Biochemist: A tryptophan, with a glutamate right beside it, stands out in this mostly helical site. The target is a DUF1440 domain-containing protein from Actinomycetota, possibly just one domain of it, and the design is a 75-residue minibinder.

Target sequence: MTSLLRRAAAGVVAGVVGTLAMDAWTYRRQQDDGGPSFREWEFSSPSSFDDASAPGEMAQRVTDLVGVELPDRSAALATNVMHWLTGVSYGLSHAMFQHDRGVVAGGLATGLGAFAGSYTTLGAMGIYQPIWEYDRETLQQDLVTHLAFGLATGVAYRLVAGGDDAGDTDG

Starting binder: ERPLHLSPTEAFLIRKAERRIPGAGRILRAALRKESFAEARADLDRRARAAGLSPEQIEALRGVAYDYYHPPPSI

The predicted pose of the binder on its target:
Amino acid sequence: MTSLLRRAAAGVVAGVVGTLAMDAWTYRRQQDDGGPSFREWEFSSPSSFDDASAPGEMAQRVTDLVGVELPDRSAALATNVMHWLTGVSYGLSHAMFQHDRGVVAGGLATGLGAFAGSYTTLGAMGIYQPIWEYDRETLQQDLVTHLAFGLATGVAYRLVAGGDDAGDTDG
Amino acid sequence: ERPLHLSPTEAFLIRKAERRIPGAGRILRAALRKESFAEARADLDRRARAAGLSPEQIEALRGVAYDYYHPPPSI
């Protein structure tokens, strides 16, 4: 596998692992009696875009920009695809911009970027309110969740990309 | 009655509901102060019926309330 292809594949895997880690973190923090199983929770099934969470609305806004109107029956597929595609996109961003950084520094940078990116893009789409309208506790919890994403992404990226860092610099 | 803290996702779902169902935000913000979904659903049902909402509208609000106590995966 070529170096560039390996780097891109590592980014994709890192984004998947980071997304799963973030979702597991979120799921564990909130379950009580009467909640869904992890599988039911992870793969949401809104019956229409009126019921879809932020990834579904984002998918709808993106396809509207290119002249495609998604039918309501696609709301579940669109929501799930956008959720995982966003995570993969940040994994590829990690591979592009954080390849040469240590696991922690690169992971935190990716996590901060994902946190800031969500408020920037979703705010621009009218899905999120301006960041100053959320209270401190909400922003801190959301930041921690994205940092968990970034750190898991950084670890996974290093394991898959073959660790081009400290081992290569002993000379 | 506890203070209501809304994540970005839940605030969005409430705004969507309010655009479709007049008074949804008021009903949800009152009901979601309960400690559990079961209690919130009971309070929501009472308020929604008193406001004259249809069964379809009440079911939509129950979905938003469920997502508050069991937030879906976000971005």

Structural biologist: Every structure and outcome here is computed, and none has been tested at the bench. Each candidate is compared with the parent sequence, meaning the best design so far.

Biochemist: Take I75M. The binder's terminal isoleucine rests against target P55 and L122, and its backbone hydrogen-bonds to target H146. Would you tag the candidate better, worse or a tie?

Structural biologist: A predicted tie, so I75 stays. Methionine keeps those contacts and reaches target A54 and T86, while binder R15 loses a hydrogen bond to target Q129. This largely nonpolar patch seems to accept either side chain.

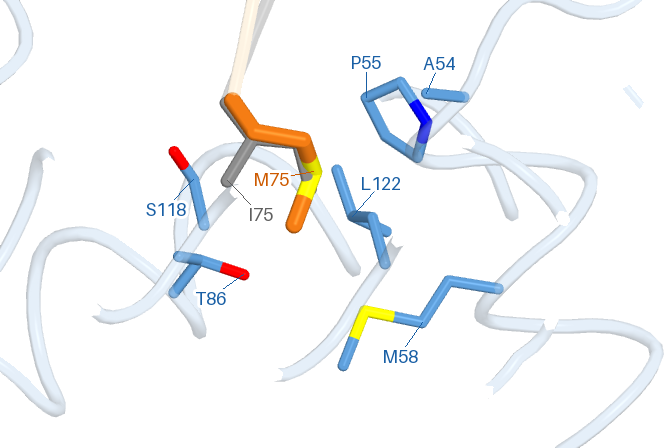
The I75M swap, with the old side chain gray, the new one orange, and target residues including A54, P55, T86 and L122 blue. Each close-up shows one of several predicted models, with close polar atoms joined by dashes; the text follows the consensus of the predictions, so the two can differ.

Biochemist: I'm deciding whether to order P73R. That proline, in the binder's tail loop, lies against target W41, E42 and H83. Should the candidate bind better or worse than the parent sequence?

Structural biologist: Better; predicted binding improves, and P73R is carried forward. Arginine keeps those neighbors, reaches target D23 and forms a salt bridge with E42. It also hydrogen-bonds to target N80 and the backbone of E42 and S45, while its own backbone bonds to target S53. A long, positive hydrogen-bond donor probably suits this acidic pocket.

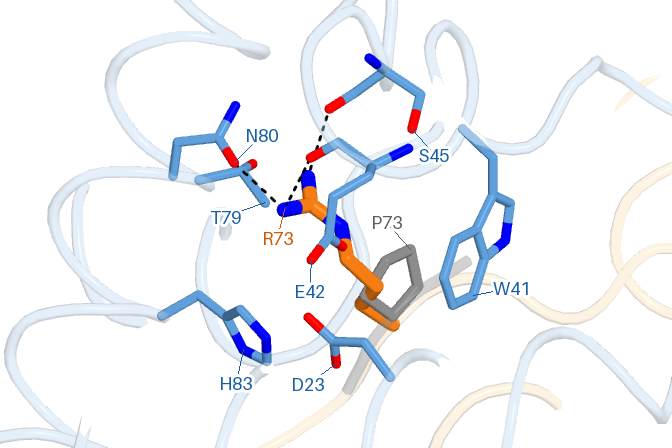
The P73R swap among target D23, W41, E42, S45, N80 and H83.

Biochemist: In the binder's first helix, A11 only grazes target Q129 and Y134. Is A11Y predicted to bind more strongly?

Structural biologist: Yes, it appears to, and Y11 joins the parent sequence. The new ring settles against target Y134, plausibly covering surface that a methyl group cannot reach. Elsewhere, binder S36 meets target D32, and binder H5 loses its hydrogen bond to target D135.

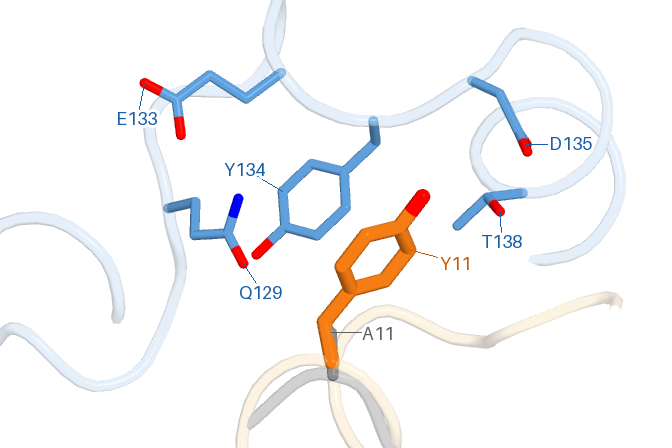
The A11Y swap near target Q129, Y134 and T138.

Biochemist: Consider T9E+I75L. Binder T9, in the first helix, touches target S53. In this parent, I75 contacts target A54, P55, M58, T86 and L122, with its backbone bonded to H146. Would the pair be worth keeping?

Structural biologist: Yes, modelled binding improves, so both are kept. E9 lies against target A54 and Y128, hydrogen-bonding to Y128 and the A54 backbone. L75 stays in the nonpolar patch but gives up target A54 and H146. The glutamate's new bonds are a tempting explanation, but neither swap is tested alone, so the credit belongs to the pair.

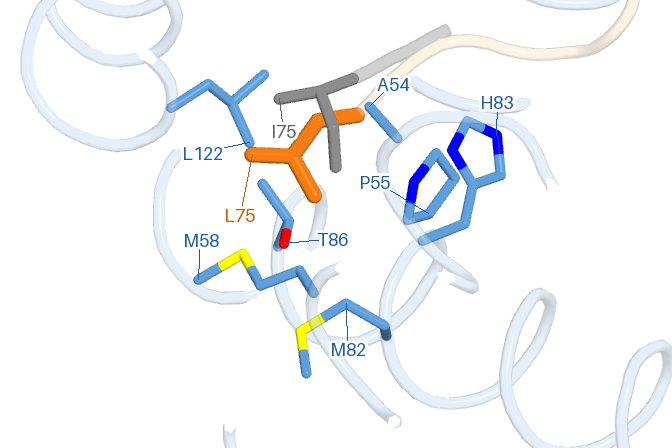
The I75L swap beside target P55, M58, T86 and L122.

Biochemist: Now Y11T+L13E, both in the first helix. Y11 leans on target Y134, and L13 just brushes target D51, A52 and S53. Better, worse or tie?

Structural biologist: Far worse in the prediction, and the parent sequence stands. T11 hardly reaches target Q129 and Y134, and E13 only skims target A52. Binder R15 also loses its bonds to the target backbone at G126 and I127. Removing the ring could hurt, as could placing a negative charge near target D50 and D51, but the effects can't be separated.

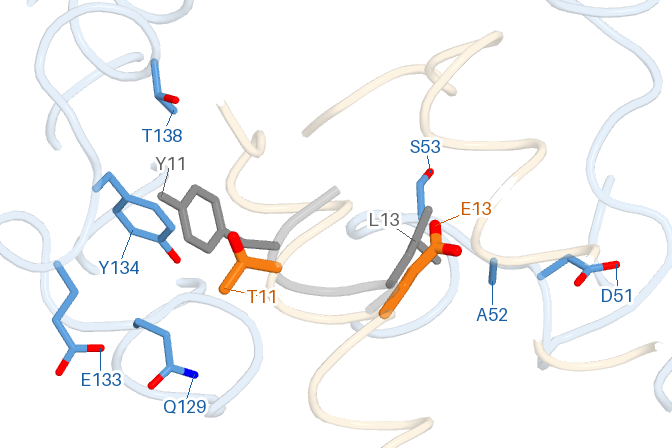
The Y11T+L13E swaps with target D51, A52, S53, Q129 and Y134.

Biochemist: Suppose I order F12Y+R73Q. F12, in the first helix, sits against target E57 and I127, and R73 has its salt bridge and hydrogen bonds around target E42. Should I expect better or worse binding?

Structural biologist: Worse; computed binding drops, so neither is adopted. Y12 retains its neighbors and adds a hydrogen bond to target E57. Q73 still hydrogen-bonds to target E42, but loses the salt bridge and the links to D23, S45 and N80. I suspect those losses, although this pair doesn't isolate them.

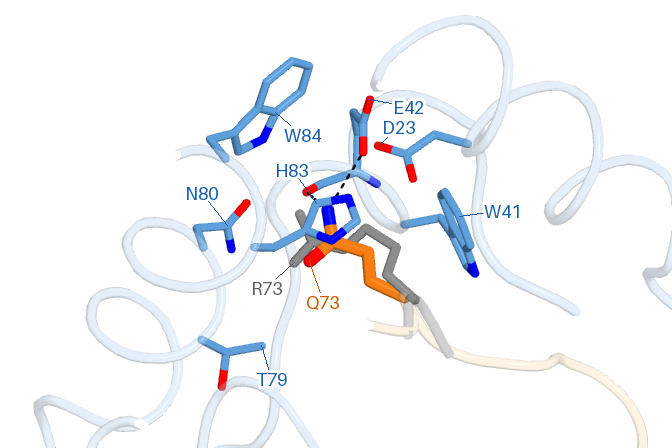
The R73Q swap with target D23, W41, E42, N80 and H83.

Biochemist: What about E9Y+H70A? E9 bonds to target A54 and Y128. H70, in the tail, nestles among target Q30, D32, G35 and P36, hydrogen-bonding to D32 and the G35 backbone. Is stronger binding predicted?

Structural biologist: No, it appears to bind far more weakly, and both swaps are dropped. The binder can't be placed on the target with confidence, so there are no new contacts to interpret. Disturbing two separate polar anchors together may be too much, but I can't divide the blame.

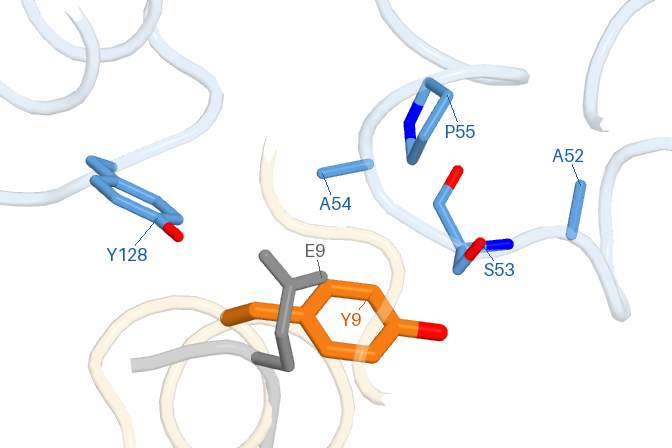
The E9Y swap with target S53, A54, P55 and Y128.

Biochemist: R73D replaces the arginine lying among target D23, W41, E42 and H83. If it were adopted, would it be worth keeping?

Structural biologist: No, predicted binding declines, so R73 remains. Aspartate still touches target W41 and H83, but loses the bonds to E42, S45 and N80 and brings its negative charge close to target D23. Lost bonds and repulsion probably both contribute.

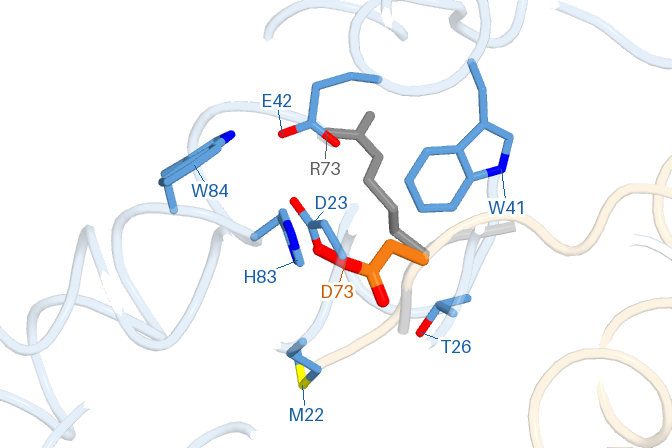
The R73D swap near target D23, W41, E42 and H83.

Biochemist: In the binder's fourth helix, Y68 hydrogen-bonds through its backbone to target Q31. How would you tag Y68H?

Structural biologist: A tie in the model, leaving the parent sequence unchanged. Histidine makes the same bond, though binder S36 loses contact with target D32. The side chain likely matters little because the main chain supplies the interaction.

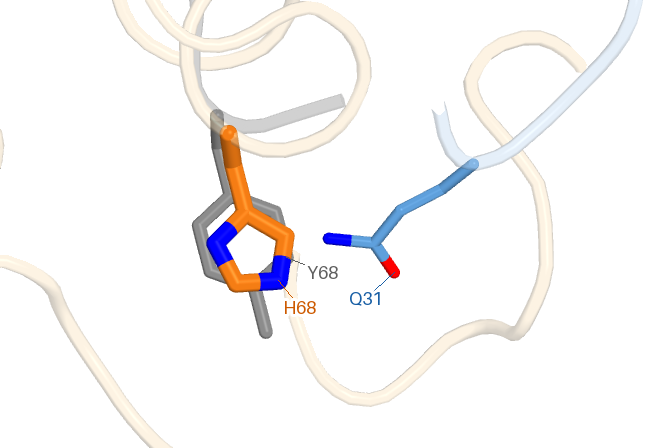
The Y68H swap beside target Q31.

Biochemist: I'm weighing an order for R73T, again replacing the arginine that bonds to target E42, S45 and N80. Better or worse than the parent?

Structural biologist: Worse; binding is expected to drop, and arginine stays. Threonine keeps target W41 and H83 and the backbone bond to S53, but seems too short for the other partners. Since it is neutral, this suggests that losing those interactions is costly even without repulsion.

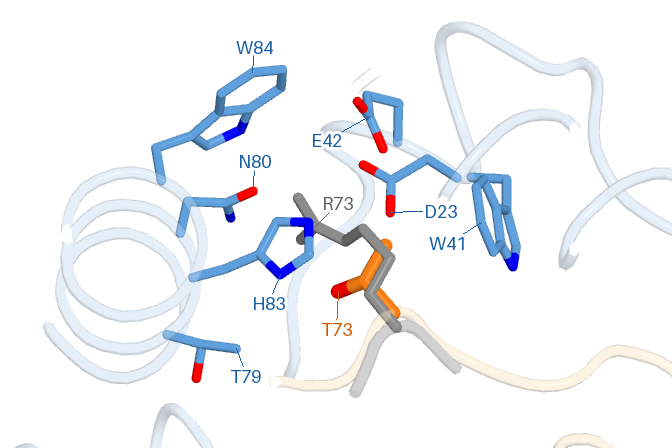
The R73T swap among target D23, W41, E42, N80 and H83.

Biochemist: R20, in the binder's first helix, now makes only glancing contact with target D50. Is R20H predicted to bind more strongly?

Structural biologist: No, it appears comparable, and R20 is retained. Histidine finds no lasting partner. The starting design's salt bridge to target D50 has already faded in this parent, so there is probably little to lose.

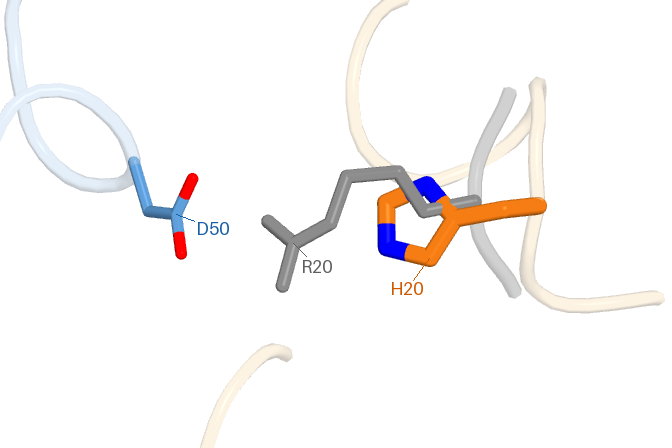
The R20H swap with target D50.

Biochemist: Take P71V+R73H, both in the tail. P71 touches target R29 and bonds through its backbone to W41, while R73 occupies the pocket by target E42. Would these be worth keeping for binding?

Structural biologist: Not especially; predicted binding barely changes, so the parent stands. V71 reproduces proline's contacts. H73 lies against target W41, E42 and T79, hydrogen-bonding to S45 and the W41 backbone. The salt bridge may therefore be dispensable when other bonds replace it, though valine could be compensating.

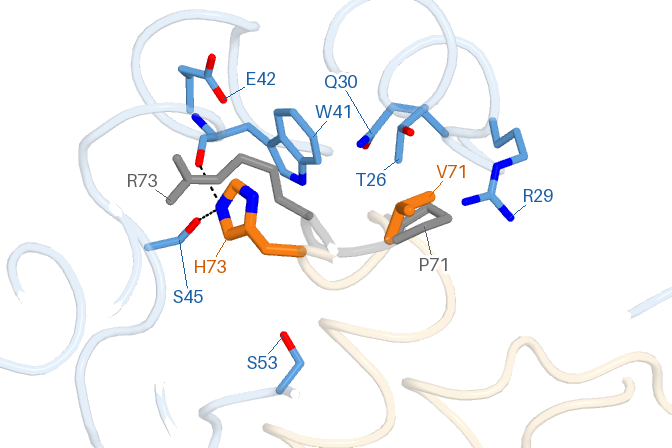
The P71V+R73H swaps with target R29, W41, E42, S45 and S53.

Biochemist: Tag R2D+R73V for me. R2, in the binder's opening loop, hydrogen-bonds to target Q31, and R73 has its network with target E42, S45 and N80.

Structural biologist: Worse, as computed, and neither is carried forward. D2 has no stable contact with the target. V73 keeps only target W41, H83 and the backbone bond to S53, and its side chain cannot hydrogen-bond. Either swap could account for the decline.

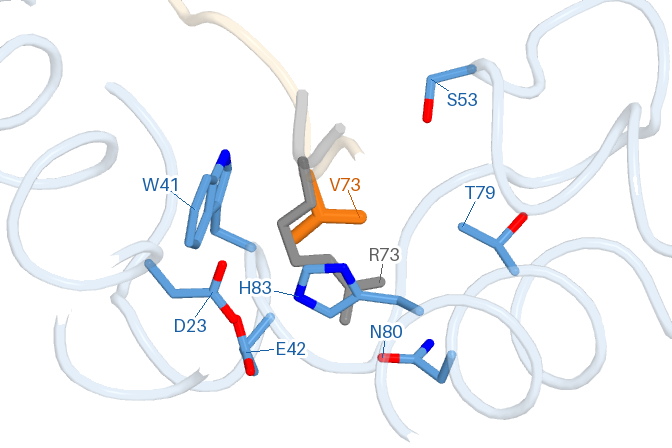
The R73V swap near target W41, E42, S53 and H83.

Biochemist: H70K changes the histidine that bonds to D32 and G35 in the target's loop. If I order it, should binding be better or worse?

Structural biologist: Worse; modelled binding falls, so H70 stays. Lysine lies against target Y27, P36 and W41 without those hydrogen bonds, and binder R2 and Y68 both lose their bonds to target Q31. This loop seems to need histidine's shape and bonding geometry, which a positive charge doesn't replace.

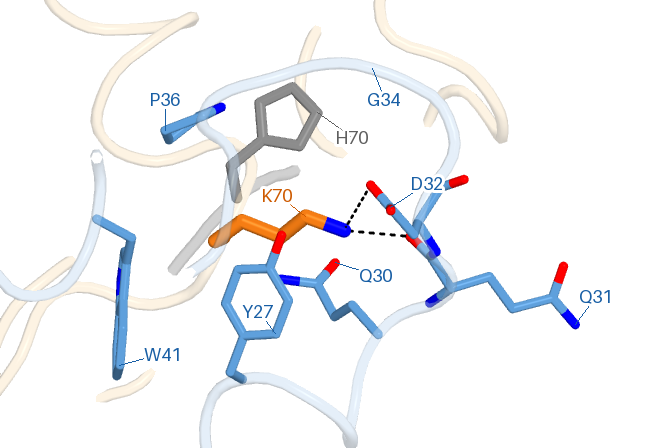
The H70K swap among target Y27, Q30, D32, P36 and W41.

Biochemist: R2Q changes the arginine that hydrogen-bonds to target Q31. Is this candidate predicted to bind more strongly?

Structural biologist: No, it appears to bind more weakly, and R2 is kept. Glutamine holds no persistent contact with the target. It can donate hydrogen bonds too, so arginine's reach or charge may be what counts.

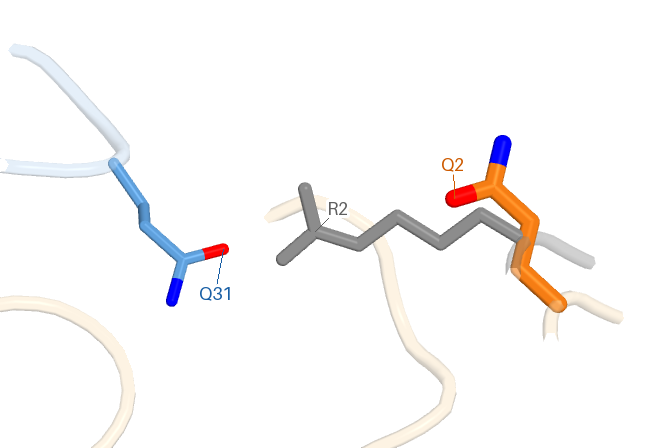
The R2Q swap with target Q31.

Biochemist: Which design comes out best overall?

Structural biologist: The one carrying T9E+A11Y+P73R+I75L. It is predicted to bind far better than the starting design, and its interface is modelled with confidence.

Final binder: ERPLHLSPEEYFLIRKAERRIPGAGRILRAALRKESFAEARADLDRRARAAGLSPEQIEALRGVAYDYYHPPRSL

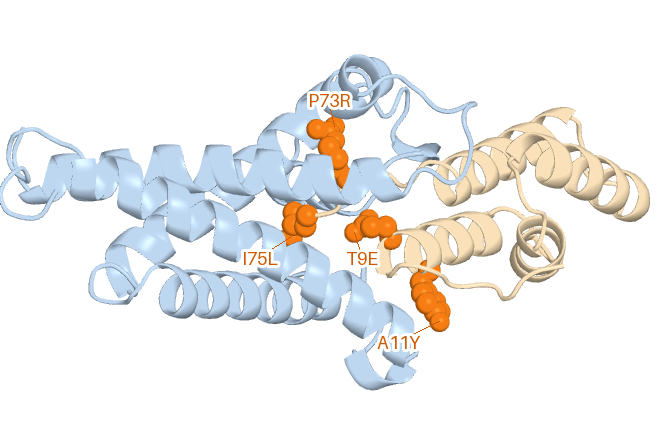
The whole final complex, with the target pale blue, the binder pale orange and the side chains of T9E+A11Y+P73R+I75L as orange spheres.

Biochemist: So what does this target want from a binder?

Structural biologist: The predictions favor a grip shared between the binder's tail and first helix. In the tail, they favor arginine at 73, reaching target E42 and S45, with histidine a possible alternative seen only alongside P71V. They also favor histidine at 70 for the loop around target D32, and arginine at binder position 2 for neighboring Q31. A nonpolar residue at 75 fits by target P55 and L122, though no polar one is tried there.

On the first helix, they favor tyrosine at 11 against target Y134 and, together with L75, glutamate at 9 bonding to target A54 and Y128. Binder F12, R15 and K16 add contacts, but none is tested alone. Positions 20 and 68 tolerate histidine without gain.

The predictions argue against short side chains such as aspartate or threonine at 73, lysine at 70 and glutamine at 2. The largest predicted losses come from Y11T+L13E and E9Y+H70A, so those combinations are the ones most worth avoiding.